# Side-chain requirements of a minibinder against a DUF3168 protein

The surface covered by the binder lies mostly near the N-terminus of the target, a DUF3168 domain-containing protein from Comamonadaceae. It comprises one face of a helix, the loop and strand that follow, and a loop from later in the chain. The 94-residue minibinder meets it mainly with three strands.

Target sequence: MSIDTLLFATLGPLVDGRAYPDVAAQGSELPRIVHQQIAGMGLAYAEGTLPDNENVRVQVVTWGLARLEVTELAKRVEEAVLAAPGWQAEPLGGRTSIYEPETQRYGARQDFSIWAPR

Starting binder sequence: MSEELKEVLNDFLKKRGYGYKVEKLHYQKFGDEVVYAVKIKKGKEIRNLAFALDKDGNLSVLLVDPEGILEEFKEKDPETFKKFLKLHKKIMSQ

A model of the two together, with the target as the first chain:
């Protein structure tokens, strides 16, 4: 099971299924979540074999039409990621507010360190 | 397609006497699998179910399911599960 399927299972319920890896579906409504896997820790045993779990750093951005809506939804995102079964997660700092002027959308970004089955 | 999937799950939930009804169902294709995220409701009680089905119909549970609803769906009502798999295979072919 990939980290992206677990992210959809965890975050989708918060946004009526609008949680996407890398790029939101064309024409998707708000609010929506876009997540992206970025660098994590690479680990191997001394014999060159790989451990059963891997670490992935995941950037999660919550997008919406209003700052307060986005902030409240992003709090639920944090709670859901930290509570999800199937991985061990911790936040890598707090939420960062972003605003995309071309589309007039409010965003909240937060990174997580996630240990999940390989 | 989501309404048809909801009706099949609602039939299963009714037959097994769980008392929940499907309020929302969403899905997304991830390569050789489709992940289904389902909100079920009984009065004020809300549960979120999530599972993946691969191209062969193997079901993997993705969220804690303390009542074992998804295991019973697969194991105890194979006729209704087959109906779900027919819809799933249409989604896989898209």
């Amino acid at each position: 099971m990939s980290i992206d399927t677990l992210l959809f299972a965890t975050l989708g319920p918060l946004v009526d299924g609008r949680a996407y890896p890398d790029v939101a579906a064309q024409g998707s409504e708000l609010p929506r979540i876009v997540h992206q896997q970025i660098a994590g820790m690479g680990l191997a045993y001394a014999e060159g074999t790989l451990p059963d779990n891997e670490n992935v750093r995941v950037q999660v951005v919550t997008w919406g039409l209003a700052r307060l809506e986005v902030t409240e939804l992003a709090k639920r995102v944090e709670e859901a990621v930290l509570a999800a079964p199937g991985w061990q997660a911790e936040p890598l700092g707090g939420r960062t507010s972003i605003y995309e002027p071309e589309t007039q959308r409010y965003g909240a970004r937060q990174d997580f360190s996630i240990w999940a089955p390989r | 397609m989501s309404e048809e999937l909801k009706e099949v799950l609602n039939d299963f939930l009714k037959k097994r006497g769980y008392g929940y009804k499907v309020e929302k169902l969403h899905y997304q294709k991830f390569g050789d699998e489709v992940v289904y995220a389902v909100k079920i409701k009984k009065g004020k009680e809300i549960r979120n179910l999530a599972f993946a089905l691969d191209k062969d119909g193997n079901l993997s549970v993705l969220l804690v399911d303390p009542e074992g609803i998804l295991e019973e769906f697969k194991e105890k009502d194979p006729e209704t599960f087959k109906k779900f798999l027919k819809l799933h295979k249409k989604i896989m072919s898209q």

All structures and effects on binding described here are computed, not measured.

In the starting model, the binder's first strand places Phe30 against target Asp4, Thr5, Phe8 and Pro21, while binder Gln28, His26 and Lys24 make polar contacts with the target's strand and the loop before it. Binder Val35, Asn48, Ala50, Ala52 and Leu62 cover the target's helix and N-terminus, and binder Val64 reaches target Pro85. Each variant of the binder is compared with the reference, the best design up to that point.

## The binder's first strand and the surrounding positions

Lysine in place of Leu62 is predicted to weaken binding. The leucine, in a binder loop, rests on target Met1 and Ala9, and a charged side chain plausibly suits this nonpolar patch less well. The variant has no reliable pose from which to check that inference.

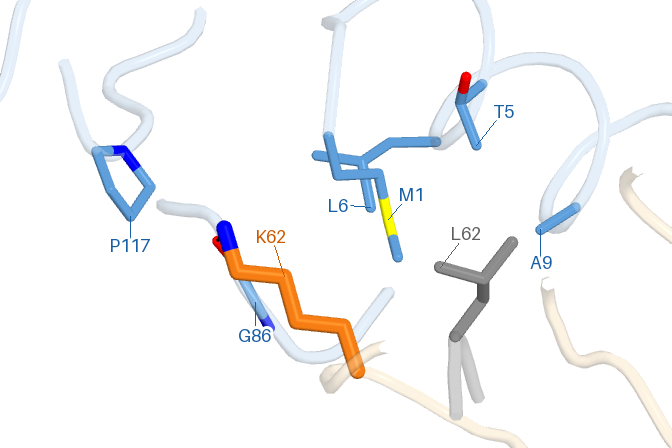
Lysine (orange) in place of binder Leu62 (gray), with target residues including Met1, Leu6 and Ala9 in blue. Dashes in these pictures mark polar contacts in a single prediction; the description keeps to bonds found in a majority of the models.

Glutamate in place of Phe30 is strongly disfavored by the calculation. The phenyl ring spans the target's helix and strand, touching both Phe8 and Pro21. The variant cannot be placed with confidence, but glutamate would remove that broad nonpolar surface and bring a negative charge near target Asp4.

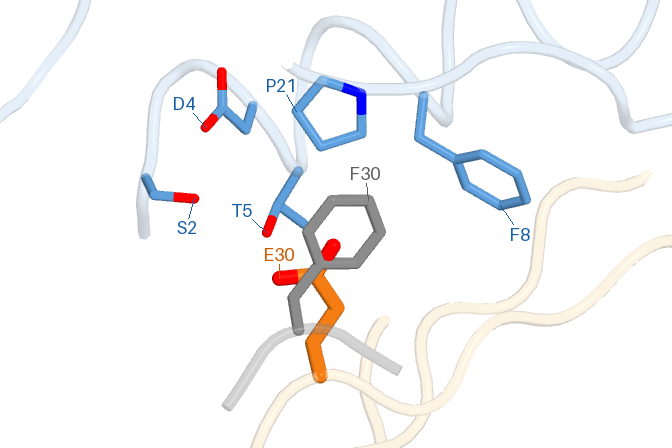
Glutamate in place of binder Phe30, beside target Asp4, Thr5, Phe8 and Pro21.

A variant with asparagine in place of both His26 and Phe30, and histidine in place of Leu63, underperforms by a wide margin in silico. In the reference, His26 hydrogen-bonds to the backbone of target Asp16, whereas Leu63 only grazes the target. Loss of the Phe30 ring may contribute, although the pose is uncertain and the three effects cannot be separated.

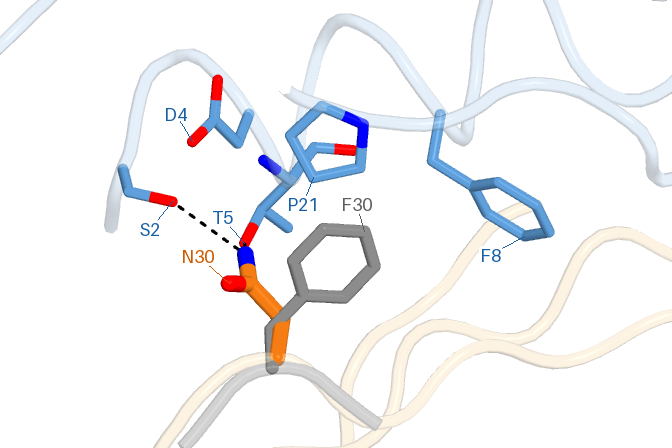
Asparagine in place of binder Phe30, with target Asp4, Thr5, Phe8 and Pro21.

Valine in place of Gln28, isoleucine in place of Phe30 and aspartate in place of Glu45 are together computed to be highly unfavorable. Gln28 hydrogen-bonds to the backbone of target Ala19, which a valine side chain cannot do, and isoleucine lacks the flat face of Phe30. Glu45 has no persistent target contact. No dependable pose emerges, and no single mutation can be blamed.

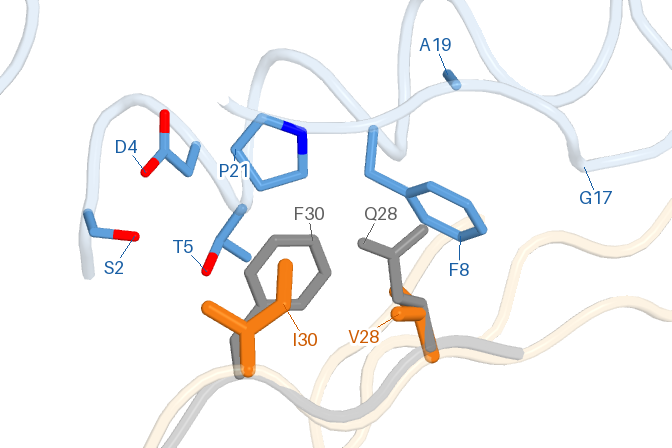
Isoleucine in place of binder Phe30 and valine in place of Gln28, near target Phe8, Ala19 and Pro21.

Lysine in place of Arg47 is predicted to strengthen binding. Neither side chain at this third-strand position holds a steady contact with the target, so the contacts do not explain the gain. Lys47 enters the reference.

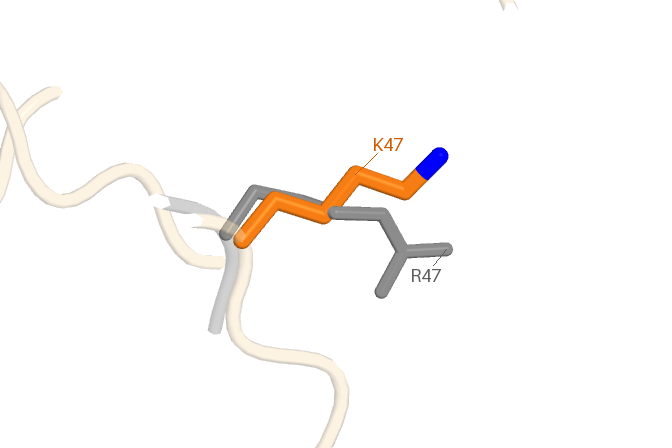
Lysine in place of binder Arg47, with no target residue near enough to draw.

With tyrosine in place of Phe30, binding is predicted to diminish sharply. The only addition is a hydroxyl group, yet the complex is no longer modelled with confidence. The site formed by target Asp4, Thr5, Phe8 and Pro21 may lack either the room or a hydrogen-bonding partner for it.

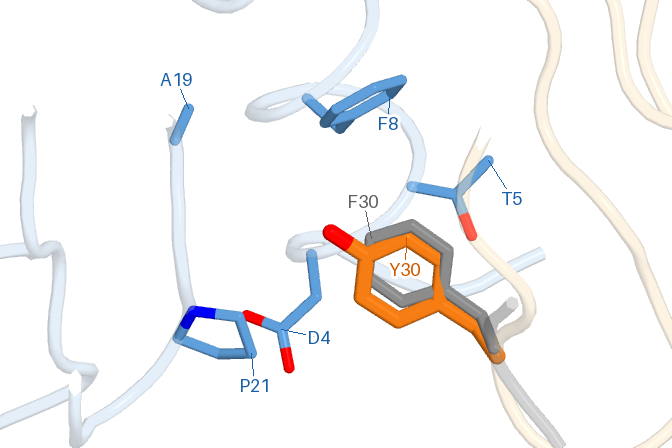
Tyrosine in place of binder Phe30, among target Asp4, Thr5, Phe8, Ala19 and Pro21.

The combination of threonine in place of His26, phenylalanine in place of Val35 and isoleucine in place of Ser60 is heavily disfavored by the calculation. In the reference, His26 lies against target Asp16 and Gly17, Val35 against target Thr5 and Phe8, and Ser60 just brushes target Met1. A ring at position 35 could crowd the target helix, but with three mutations and no trustworthy pose this remains conjecture.

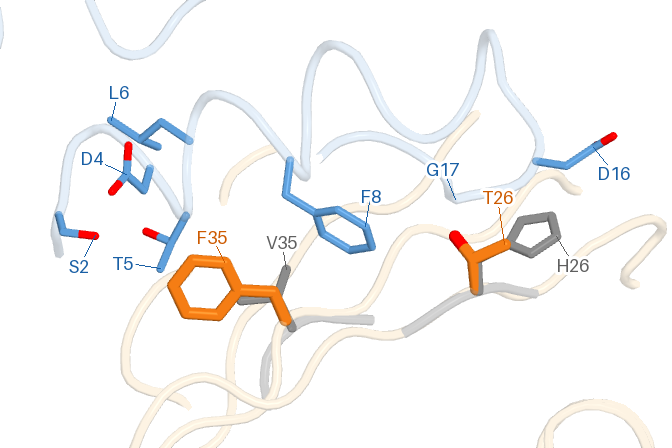
Threonine in place of binder His26 and phenylalanine in place of Val35, laid onto the earlier design's pose beside target Thr5, Phe8, Asp16 and Gly17.

Arginine in place of His26 is predicted to weaken binding greatly. Histidine fits against the target loop at Asp16 and Gly17 and bonds to its backbone. Arginine may be too long to do the same, despite a charge complementary to that aspartate; its own contacts cannot be assigned reliably.

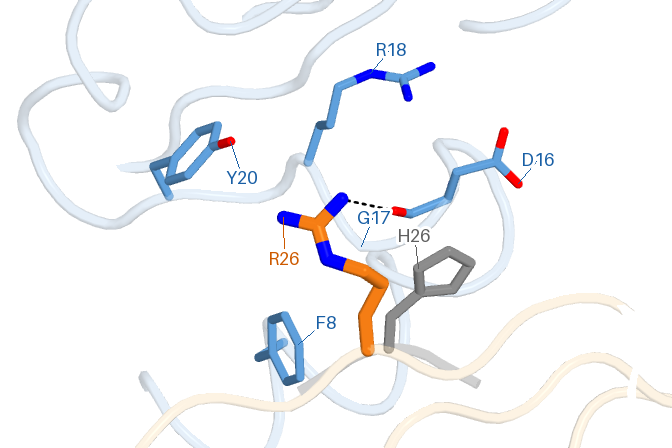
Arginine in place of binder His26, near target Asp16, Gly17, Arg18 and Tyr20.

## The sheet facing the target helix

Valine in place of Ala37 is predicted to boost binding substantially. On the second strand, alanine scarcely reaches target Phe8 and Pro13, whereas valine packs against both and against target Ala9. Its two extra methyl groups probably fill a nonpolar gap over the helix. Elsewhere, binder Gln28 gains contact with target Tyr20, and binder Leu63 loses its packing against target Pro85. Val37 joins Lys47 in the reference.

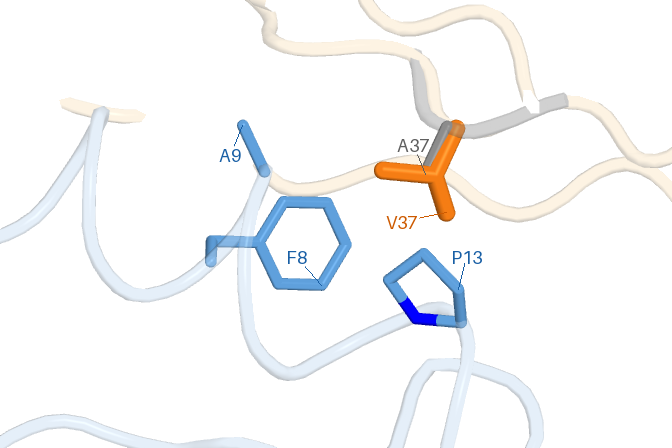
Valine in place of binder Ala37, facing target Phe8, Ala9 and Pro13.

Phenylalanine in place of Tyr27, alanine in place of Phe30 and isoleucine in place of Leu63 give a variant that underperforms severely in silico. Tyr27 and Leu63 make only glancing contacts, while Phe30 has a well-defined site beside target Phe8 that alanine would leave largely empty. That vacancy is a plausible cause, though it is not isolated and the binder's placement is uncertain.

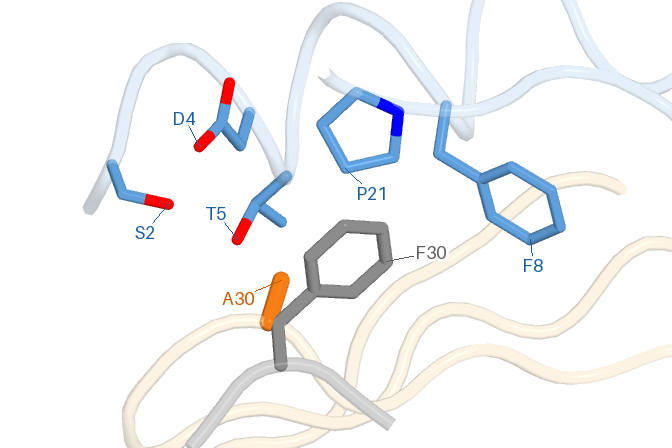
Alanine in place of binder Phe30, with target Asp4, Thr5, Phe8 and Pro21.

Leucine in place of Asn48 is computed to be unfavorable. Both side chains reach target Pro13 from the third strand, so the more hydrophobic one finds no new partner. Binder Gln28 also loses contact with target Tyr20, which may reflect a small shift of the sheet but does not clearly explain the result.

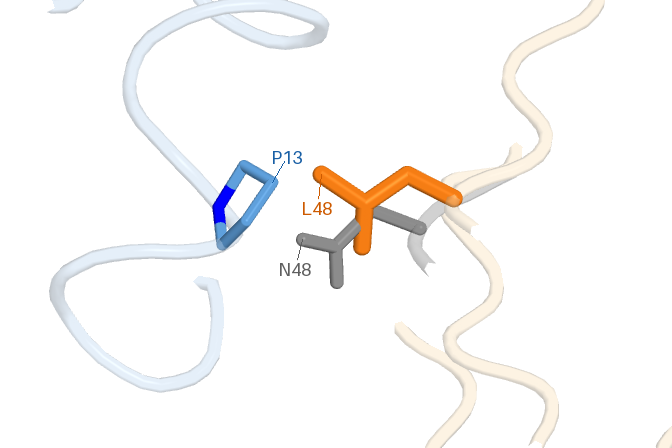
Leucine in place of binder Asn48, next to target Pro13.

Alanine in place of Val35 leaves predicted binding essentially unchanged. The smaller residue keeps target Phe8 but releases target Thr5. Binder Glu33 now packs against that threonine and hydrogen-bonds both to it and to the backbone of target Ser2. Meanwhile, binder Val37 loses target Ala9, and binder Ala52 and Leu62 lose target Met1. Gains and losses appear to cancel, and the reference stays as it is.

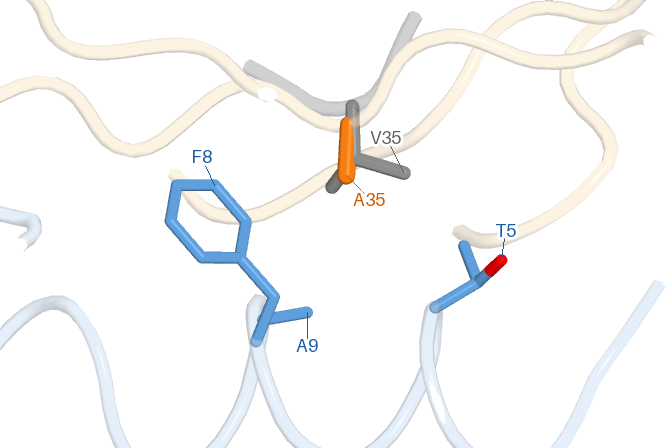
Alanine in place of binder Val35, opposite target Thr5, Phe8 and Ala9.

A variant carrying serine in place of His26, alanine in place of Val35 and proline in place of Val64 outperforms the reference in silico. Serine keeps the hydrogen bond to the backbone of target Asp16 without histidine's packing, and proline preserves the contact with target Pro85. Ala35 is again accompanied by the hydrogen bonds from binder Glu33. Binder Lys24 loses its salt bridge to target Asp16, while binder Gln28 and Val37 lose target Tyr20 and Ala9, respectively. Since Ala35 alone is neutral, the gain presumably involves Ser26, Pro64 or their combination with it. All three mutations are carried forward.

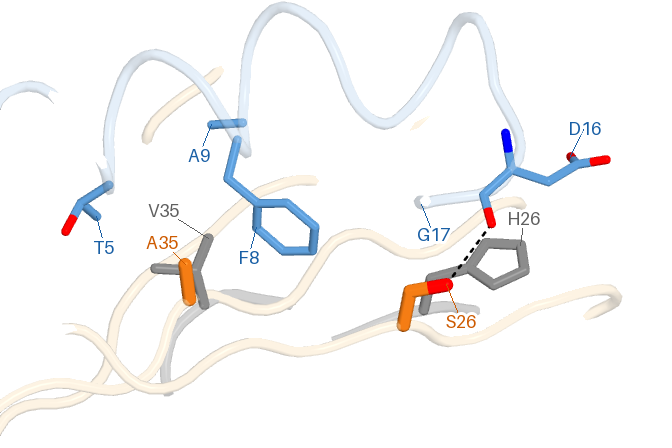
Serine in place of binder His26 and alanine in place of Val35, with target Thr5, Phe8, Asp16 and Gly17.

Glutamate in place of Ala50 is predicted to diminish binding. The third-strand alanine sits against target Ala9, whereas glutamate only skims that residue and target Pro13. Binder Asn48 loses its contact with the same proline, and a salt bridge from binder Lys39 to target Asp16 disappears. This close, nonpolar approach seems ill suited to a larger, charged side chain.

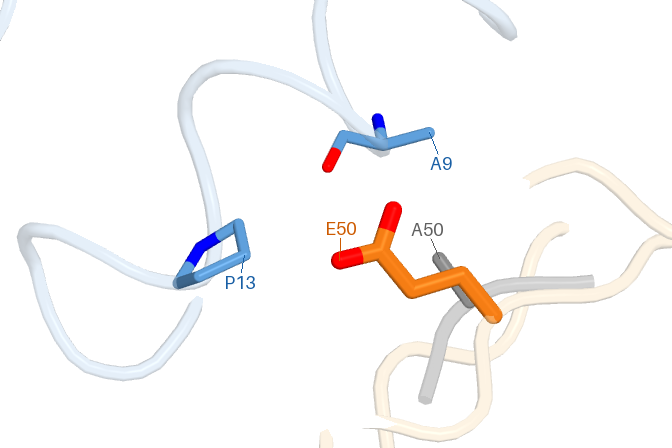
Glutamate in place of binder Ala50, near target Ala9 and Pro13.

## The binder's C-terminal helix and the target strand

Lysine in place of Ser93 is computed to be about neutral. The position lies in the binder's third helix, where neither residue engages the target consistently, and the reference keeps serine.

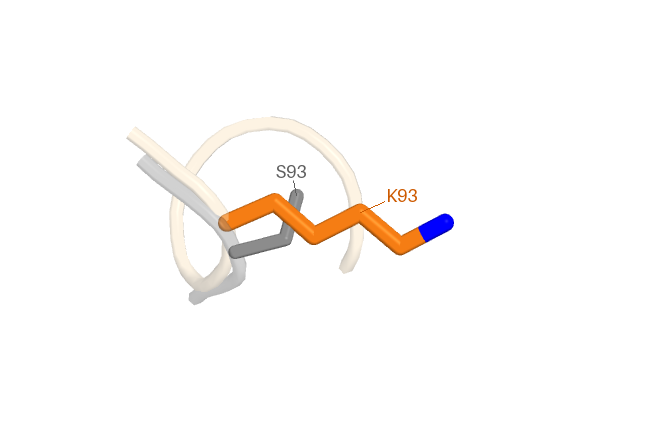
Lysine in place of binder Ser93, with no target residue close enough to show.

Valine in place of Gln28, now as a single mutation, is strongly disfavored by the calculation. Valine still touches target Phe8, but the hydrogen bond to the backbone of target Ala19 is gone, and binder Phe30 loses contact with target Pro21. Glutamine thus appears both to anchor the first strand and to help seat the neighboring ring. Gln28 is retained.

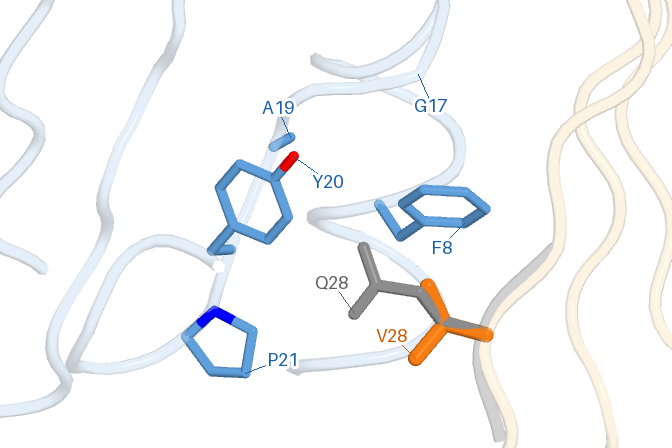
Valine in place of binder Gln28, beside target Phe8, Ala19, Tyr20 and Pro21.

## The interface as a whole

The best design carries Ser26, Ala35, Val37, Lys47 and Pro64. It far outperforms the starting design in silico, and its interface is modelled with confidence.

Final binder sequence: MSEELKEVLNDFLKKRGYGYKVEKLSYQKFGDEVAYVVKIKKGKEIKNLAFALDKDGNLSVLLPDPEGILEEFKEKDPETFKKFLKLHKKIMSQ

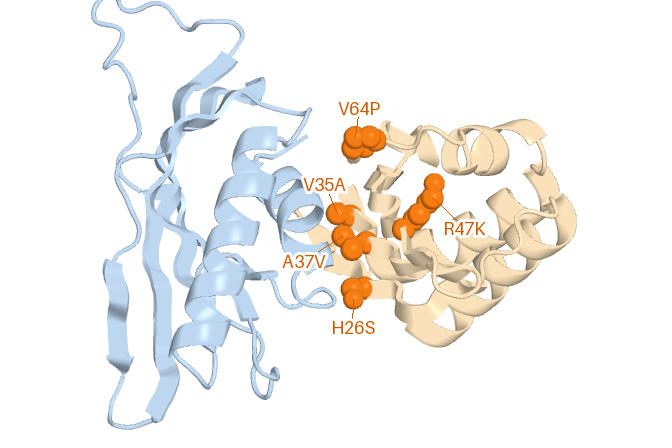
The final complex, with the target in pale blue, the binder in pale orange and side chains that differ from the start as orange spheres.

The predictions favor a closely fitted nonpolar center around target Phe8. Phenylalanine is preferred at binder position 30, where glutamate and even tyrosine are strongly disfavored. Valine suits position 37, reaching target Phe8 and Pro13 better than alanine, while position 35 accepts either alanine or valine. Binder Ala50 and Leu62 extend this surface over target Ala9 and Met1.

Around that center, the predictions favor hydrogen bonds to the target backbone, most clearly from binder Gln28 to target Ala19. Histidine or serine at binder position 26 bonds to the backbone of target Asp16, and binder Glu33 to that of target Ser2 when position 35 is alanine. The calculation argues against introducing charge at the nonpolar positions 30, 50 and 62, placing arginine at 26, and exchanging the amides at 28 and 48 for valine and leucine, respectively.